# Nanobody variants against the cadherin domain of human protocadherin alpha-1

Target, human protocadherin alpha-1 (cadherin domain): DQAVYRVHLLETTANGTLVTTLNASDADEGVNGEVVFSFDSGISRDIQEKFKVDSSSGEIRLIDKLDYEETKSYEIQVKAVDKGSPPMSNHCKVLVKVLDVNDNAPEL

Starting nanobody, numbered sequentially along the chain: QVQLVESGGGLVQPGGSLRLSCAASGFTFTKYFMNWVRQPPGKGLEWVSGILWDGRSFTYADSVEGRFTIIRDNDKKMVYLQMTSLKTEDTAVYYCAREPVTNFVISENFEGVEGQGTQVTVSS

All structures and outcomes here are computed, with changes in binding judged from predicted interfaces rather than laboratory measurements.

Round 1. The nanobody mutation I106->M is computed to be neutral, so the starting design remains the current lead. I106 rests against target H8 and shares a main-chain hydrogen bond with it. The methionine variant cannot be placed reliably, so its contacts do not explain the tie.

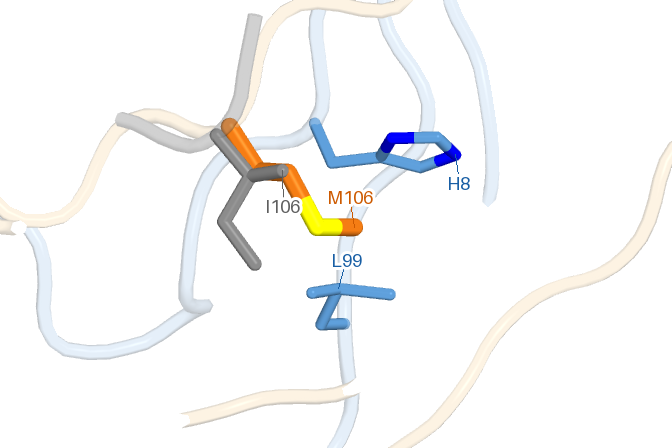
I106->M beside target H8 and L99, with the old side chain gray, the new one orange and target residues blue. These views use one predicted model apiece and draw its polar contacts as dashes; the text follows the consensus of the predictions, so the two can differ.

Round 2. F58->T leaves the score essentially unchanged. Neither residue holds a steady contact with the target, which probably explains why the ring is dispensable. A salt bridge appears between nanobody E108 and target R6, without evident benefit.

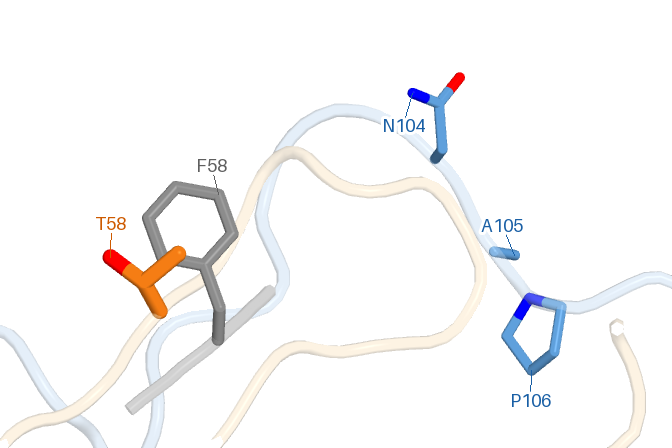
F58->T with target N104, A105 and P106.

Round 3. T59->Y is disfavored by the calculation. The threonine hydrogen-bonds to target H8 and lies against both H8 and L99, whereas the tyrosine variant has no dependable binding geometry. A large ring may not fit where a small side chain supplies both a hydroxyl and a methyl group.

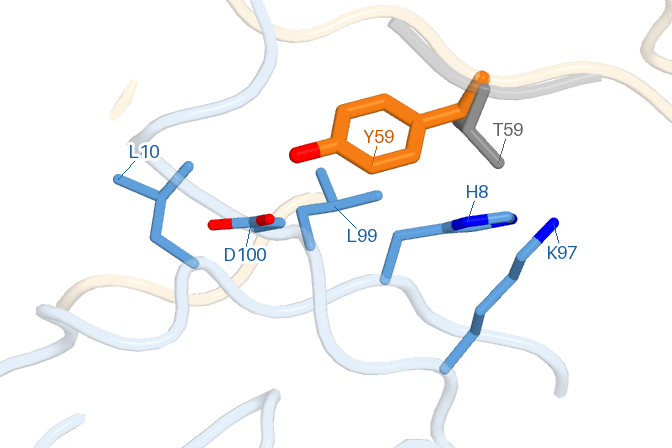
T59->Y laid onto the earlier design's pose, with target H8, K97 and L99.

Round 4. With L52->M, the design is inferior by the score. L52 makes a hydrophobic contact with target L10, and with methionine the modelled complex becomes uncertain. Both side chains are nonpolar, so the branched shape of leucine may be what matters.

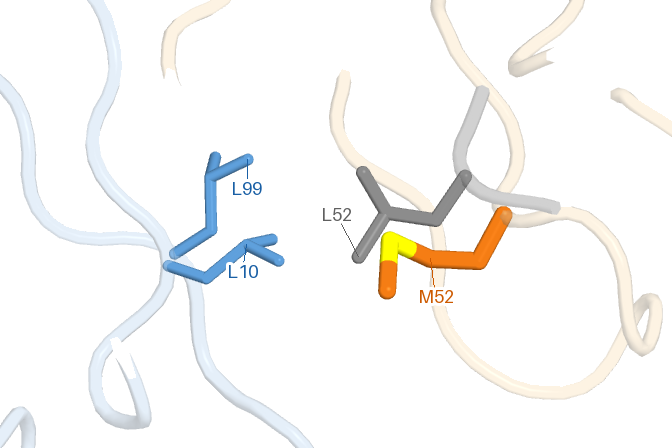
L52->M with target L10 and L99.

Round 5. The calculation neither favors nor disfavors N109->T. The asparagine only grazes target V4, Y5 and R6, and the threonine makes no lasting contact, suggesting a peripheral position. The hydrogen bond from nanobody T59 to target H8 also disappears, at no apparent cost.

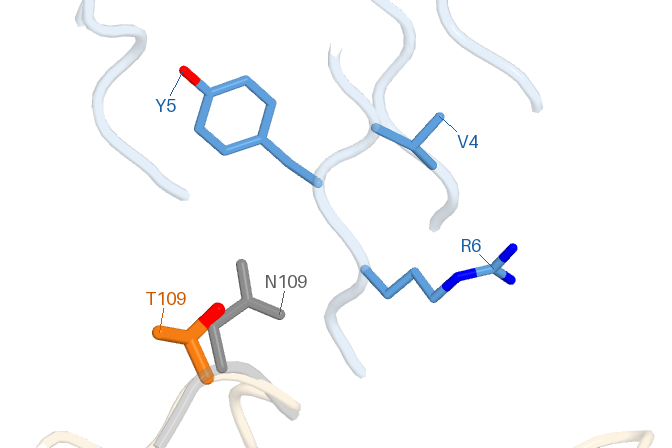
N109->T with target V4, Y5 and R6.

Round 6. I106->W is level with the current lead by the score. Tryptophan keeps the main-chain hydrogen bond and packing with target H8 and also reaches L99. Nanobody L52 gains contact with target L99, while nanobody V105 loses target V7. The site evidently has room for a large ring, though the gains and losses may cancel.

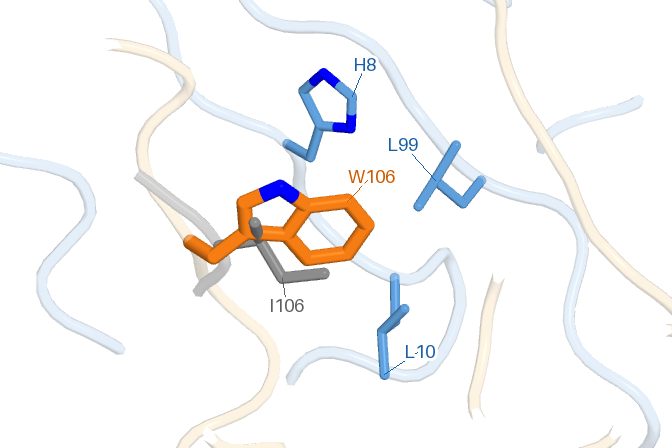
I106->W with target H8, L10 and L99.

Round 7. V105->D is computed to be unfavorable. The valine sits against target V7 and L9, and the aspartate variant finds no well-defined placement. A likely reason is the cost of removing water from a carboxylate beside hydrocarbon side chains that offer it no polar partner.

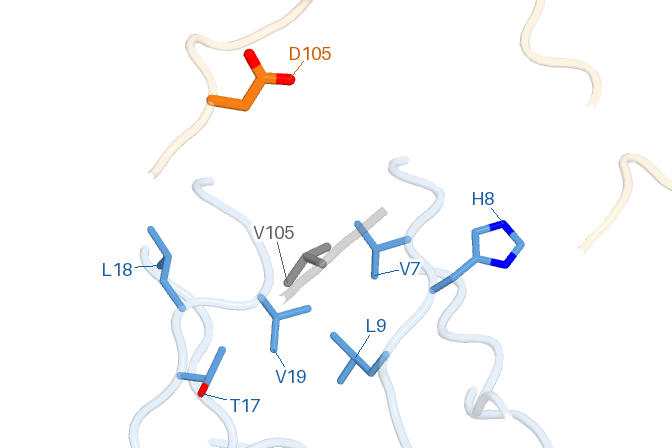
V105->D laid onto the earlier design's pose, with target V7, L9 and V19.

Round 8. The calculation disfavors T59->H. Threonine's hydrogen bond to target H8 and its contacts with H8 and L99 give way to an uncertain interface. Histidine, like tyrosine, can form hydrogen bonds, so the two results point to size or shape as the difficulty.

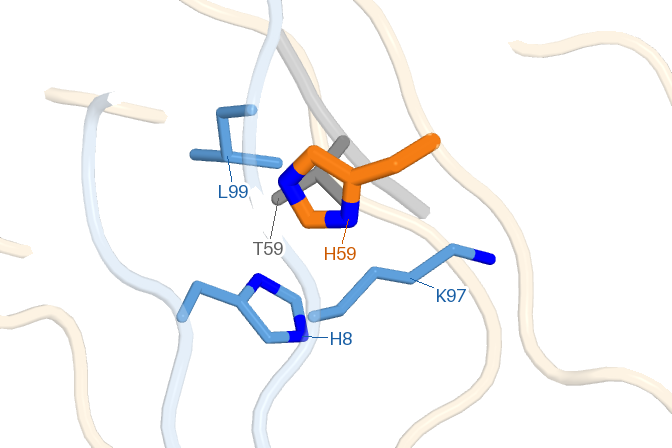
T59->H with target H8, K97 and L99.

Round 9. R56->A makes no appreciable difference to the score. The arginine merely brushes target D103, and the alanine has an equally faint contact with N102. Despite the nearby acidic residue, the positive charge seems to contribute little.

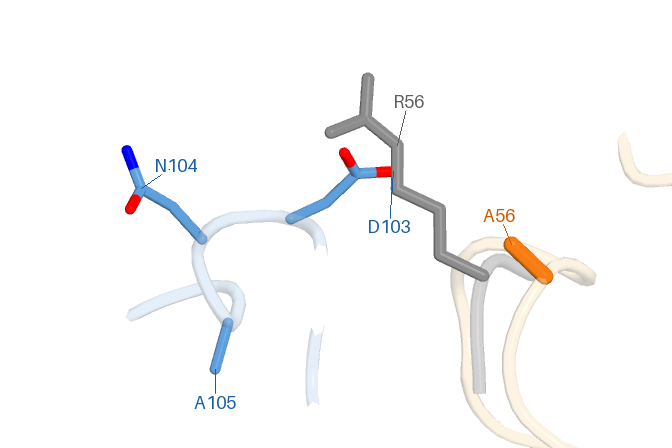
R56->A with target D103, N104 and A105.

Round 10. V105->Y is inferior to the current lead by the score. Where valine fits against target V7 and L9, tyrosine yields no trustworthy arrangement of the two proteins. Its ring offers ample nonpolar surface but is probably too bulky for this spot.

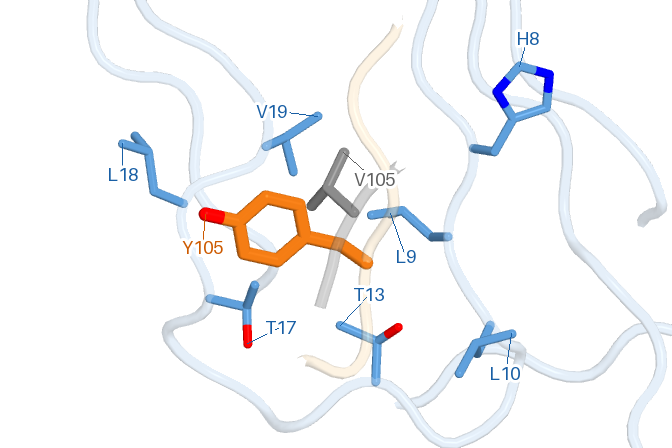
V105->Y with target L9, T13, T17 and V19.

Round 11. The mutation V105->G is disfavored by the calculation. It removes the side chain that meets target V7 and L9, and the nanobody's position becomes poorly defined. Together with aspartate and tyrosine, glycine suggests that this site needs filling by a compact hydrophobic group.

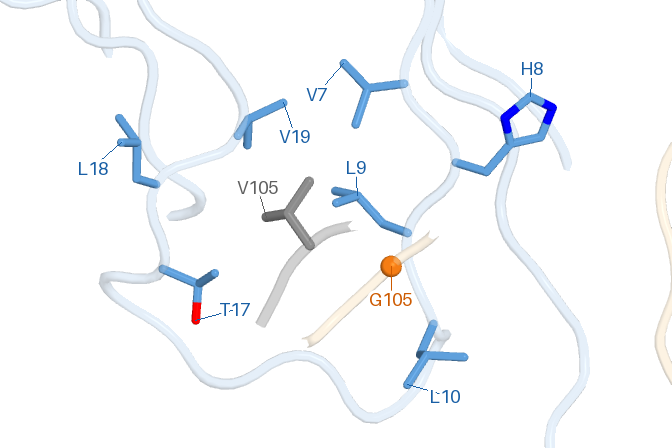
V105->G with target V7, L9 and V19.

Round 12. R56->G is computed to be neutral. The marginal contact with target D103 goes, and glycine forms no persistent one in its place. As with alanine, the interface appears not to depend on this side chain.

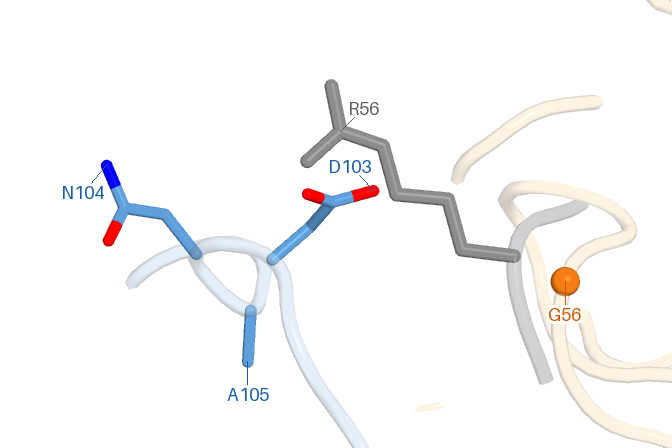
R56->G with target D103, N104 and A105.

Round 13. For I106->N, the computed effect is unfavorable. Isoleucine provides packing and a main-chain hydrogen bond at target H8, while the asparagine variant has no reliable pose. Since methionine and tryptophan are tolerated, the position seems to need nonpolar bulk more than a particular shape.

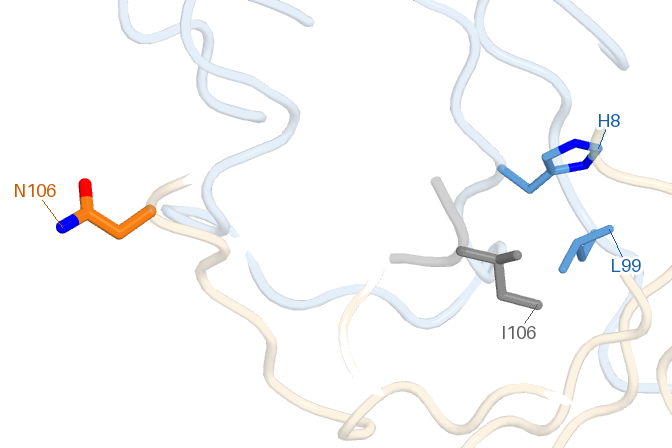
I106->N laid onto the earlier design's pose, with target H8 and L99.

Round 14. F104->G is strongly favored by the calculation, and the variant becomes the current lead. Phenylalanine leans on T17 in a target loop. Glycine instead uses its backbone to hydrogen-bond with the main chain of target L10 and with T13. Elsewhere, nanobody F33 gains contact with target H8 and L99, and nanobody V105 loses target V7. Removing the ring and freeing the backbone plausibly lets the nanobody loop lie closer along the target strand, extending the pairing that its residues 106 and 108 already make with H8 and R6.

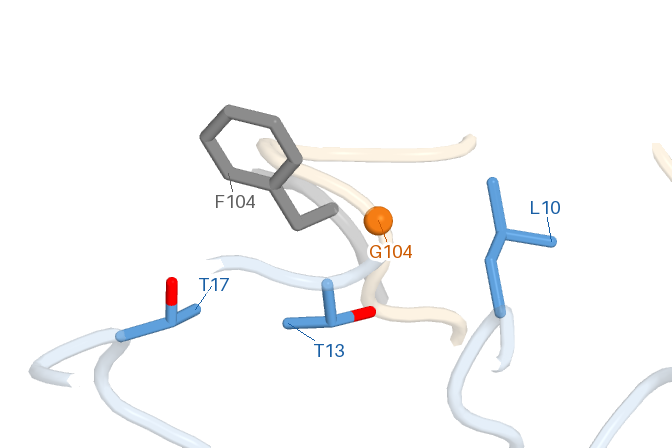
F104->G with target L10, T13 and T17.

Round 15. Added to G104, S107->I is superior by the score and is carried forward. Serine and isoleucine both make only glancing contact with target R6, V7 and V19, and nanobody T59 loses its hydrogen bond and packing with target H8. A nonpolar, β-branched residue may suit an extended backbone near two valines, but the contacts themselves do not account for the gain.

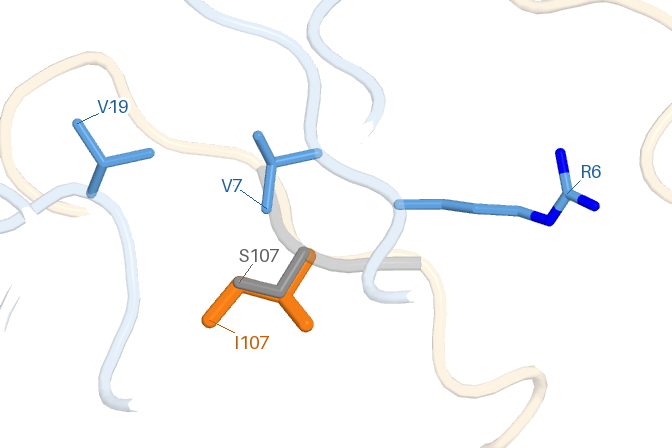
S107->I with target R6, V7 and V19.

Round 16. V101->Y is computed to be strongly unfavorable, so the current lead keeps its valine. Either side chain lies against target L10, and with tyrosine, nanobody W53 additionally meets target A105 and P106. Crowding by the larger ring is possible, although the contacts show no clear cause for so large a decline.

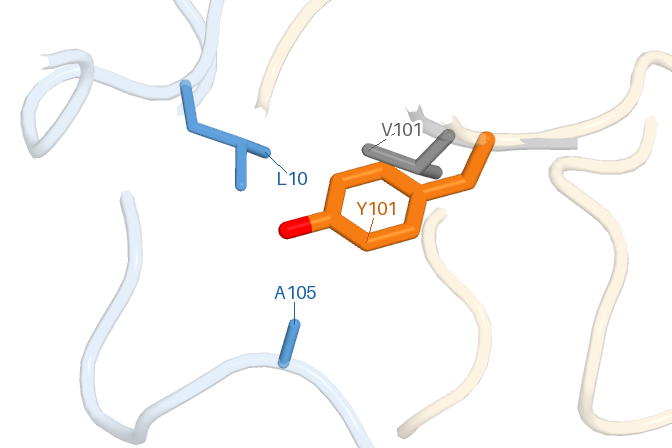
V101->Y with target L10 and A105.

Round 17. The calculation favors E108->T, which joins G104 and I107 in the current lead. Threonine retains the main-chain hydrogen bond and packing with target R6 but gives up glutamate's hydrogen bond and packing with H8. Nanobody T59 regains both interactions with H8 while losing contact with target L99. The shorter side chain may leave the histidine free for T59, and its β-branching may also suit strand pairing.

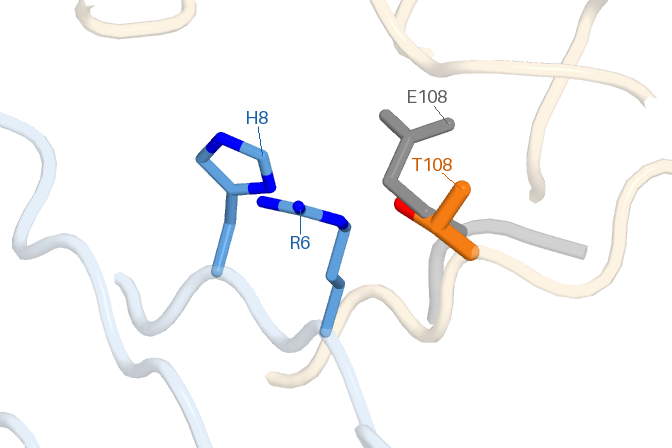
E108->T with target R6 and H8.

Round 18. N109->T, now made beside I107 and T108, is equivalent by the score and is not retained. Neither asparagine nor threonine engages the target steadily, in keeping with the neutral result of round 5.

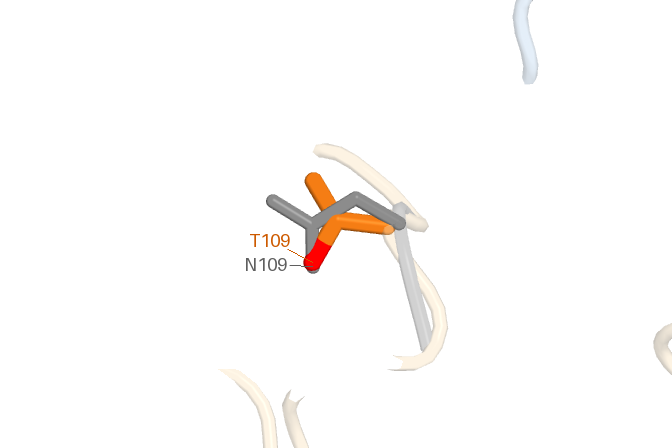
N109->T, with no target residue near enough to be drawn.

Round 19. V105->I is markedly inferior by the score, and valine stays. In the current lead, V105 nestles against target L9 and V19. Isoleucine keeps those contacts and adds T17, but nanobody T108 no longer packs against target R6. One extra methylene group may overfill the site and disturb the paired segment farther along, a reading consistent with the tyrosine result.

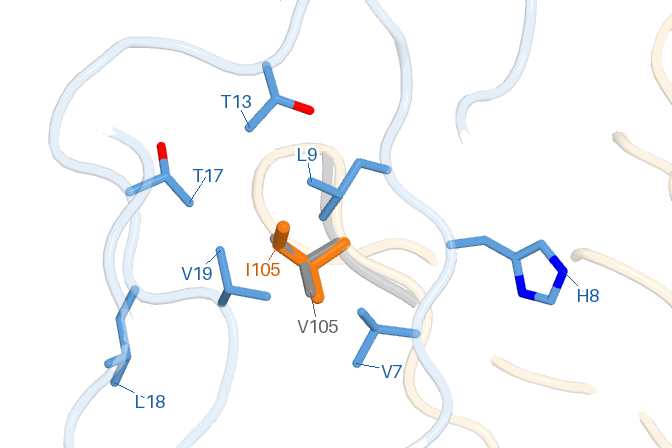
V105->I with target L9, T17 and V19.

The best design overall carries F104->G/S107->I/E108->T. It is far superior to the start by the score, and its interface is predicted with confidence.

Its sequence is: QVQLVESGGGLVQPGGSLRLSCAASGFTFTKYFMNWVRQPPGKGLEWVSGILWDGRSFTYADSVEGRFTIIRDNDKKMVYLQMTSLKTEDTAVYYCAREPVTNGVIITNFEGVEGQGTQVTVSS

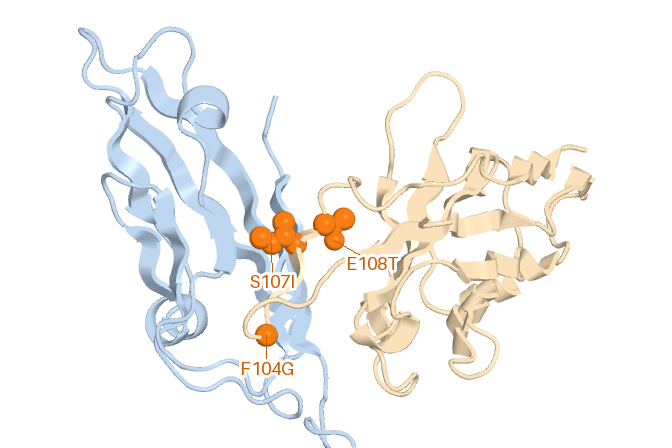
The whole final complex, with the target pale blue, the nanobody pale orange and the side chains that differ from the start as orange spheres.

The predictions favor a binder that pairs its backbone with the target strand from R6 to L10. Nanobody T108, I106 and G104 hydrogen-bond to the main chain of target R6, H8 and L10, respectively, and G104 also bonds to T13. Along this segment, glycine is much preferred to phenylalanine at 104, isoleucine is preferred to serine at 107, and threonine to glutamate at 108. Position 105 does best with valine against target L9 and V19, while 106 accepts several sizable nonpolar side chains.

Around this pairing, the modelled interface relies on side-chain packing. Nanobody L52 and W53 cover target L10, F33 meets target H8 and L99, and W47 meets target H8 and K97. The small, polar T59 hydrogen-bonds to target H8 and rests against H8 and K97. Nanobody S57 bonds to the backbone of target D100, and the backbone of nanobody Y60 to target K97. Binder positions 56, 58 and 109 are indifferent to the substitutions tried.

The predictions therefore favor keeping L52, T59, V101 and V105 in the binder. They weigh against methionine at 52, rings at 59, tyrosine at 101, asparagine at 106, and a charged, absent or even slightly larger side chain at 105.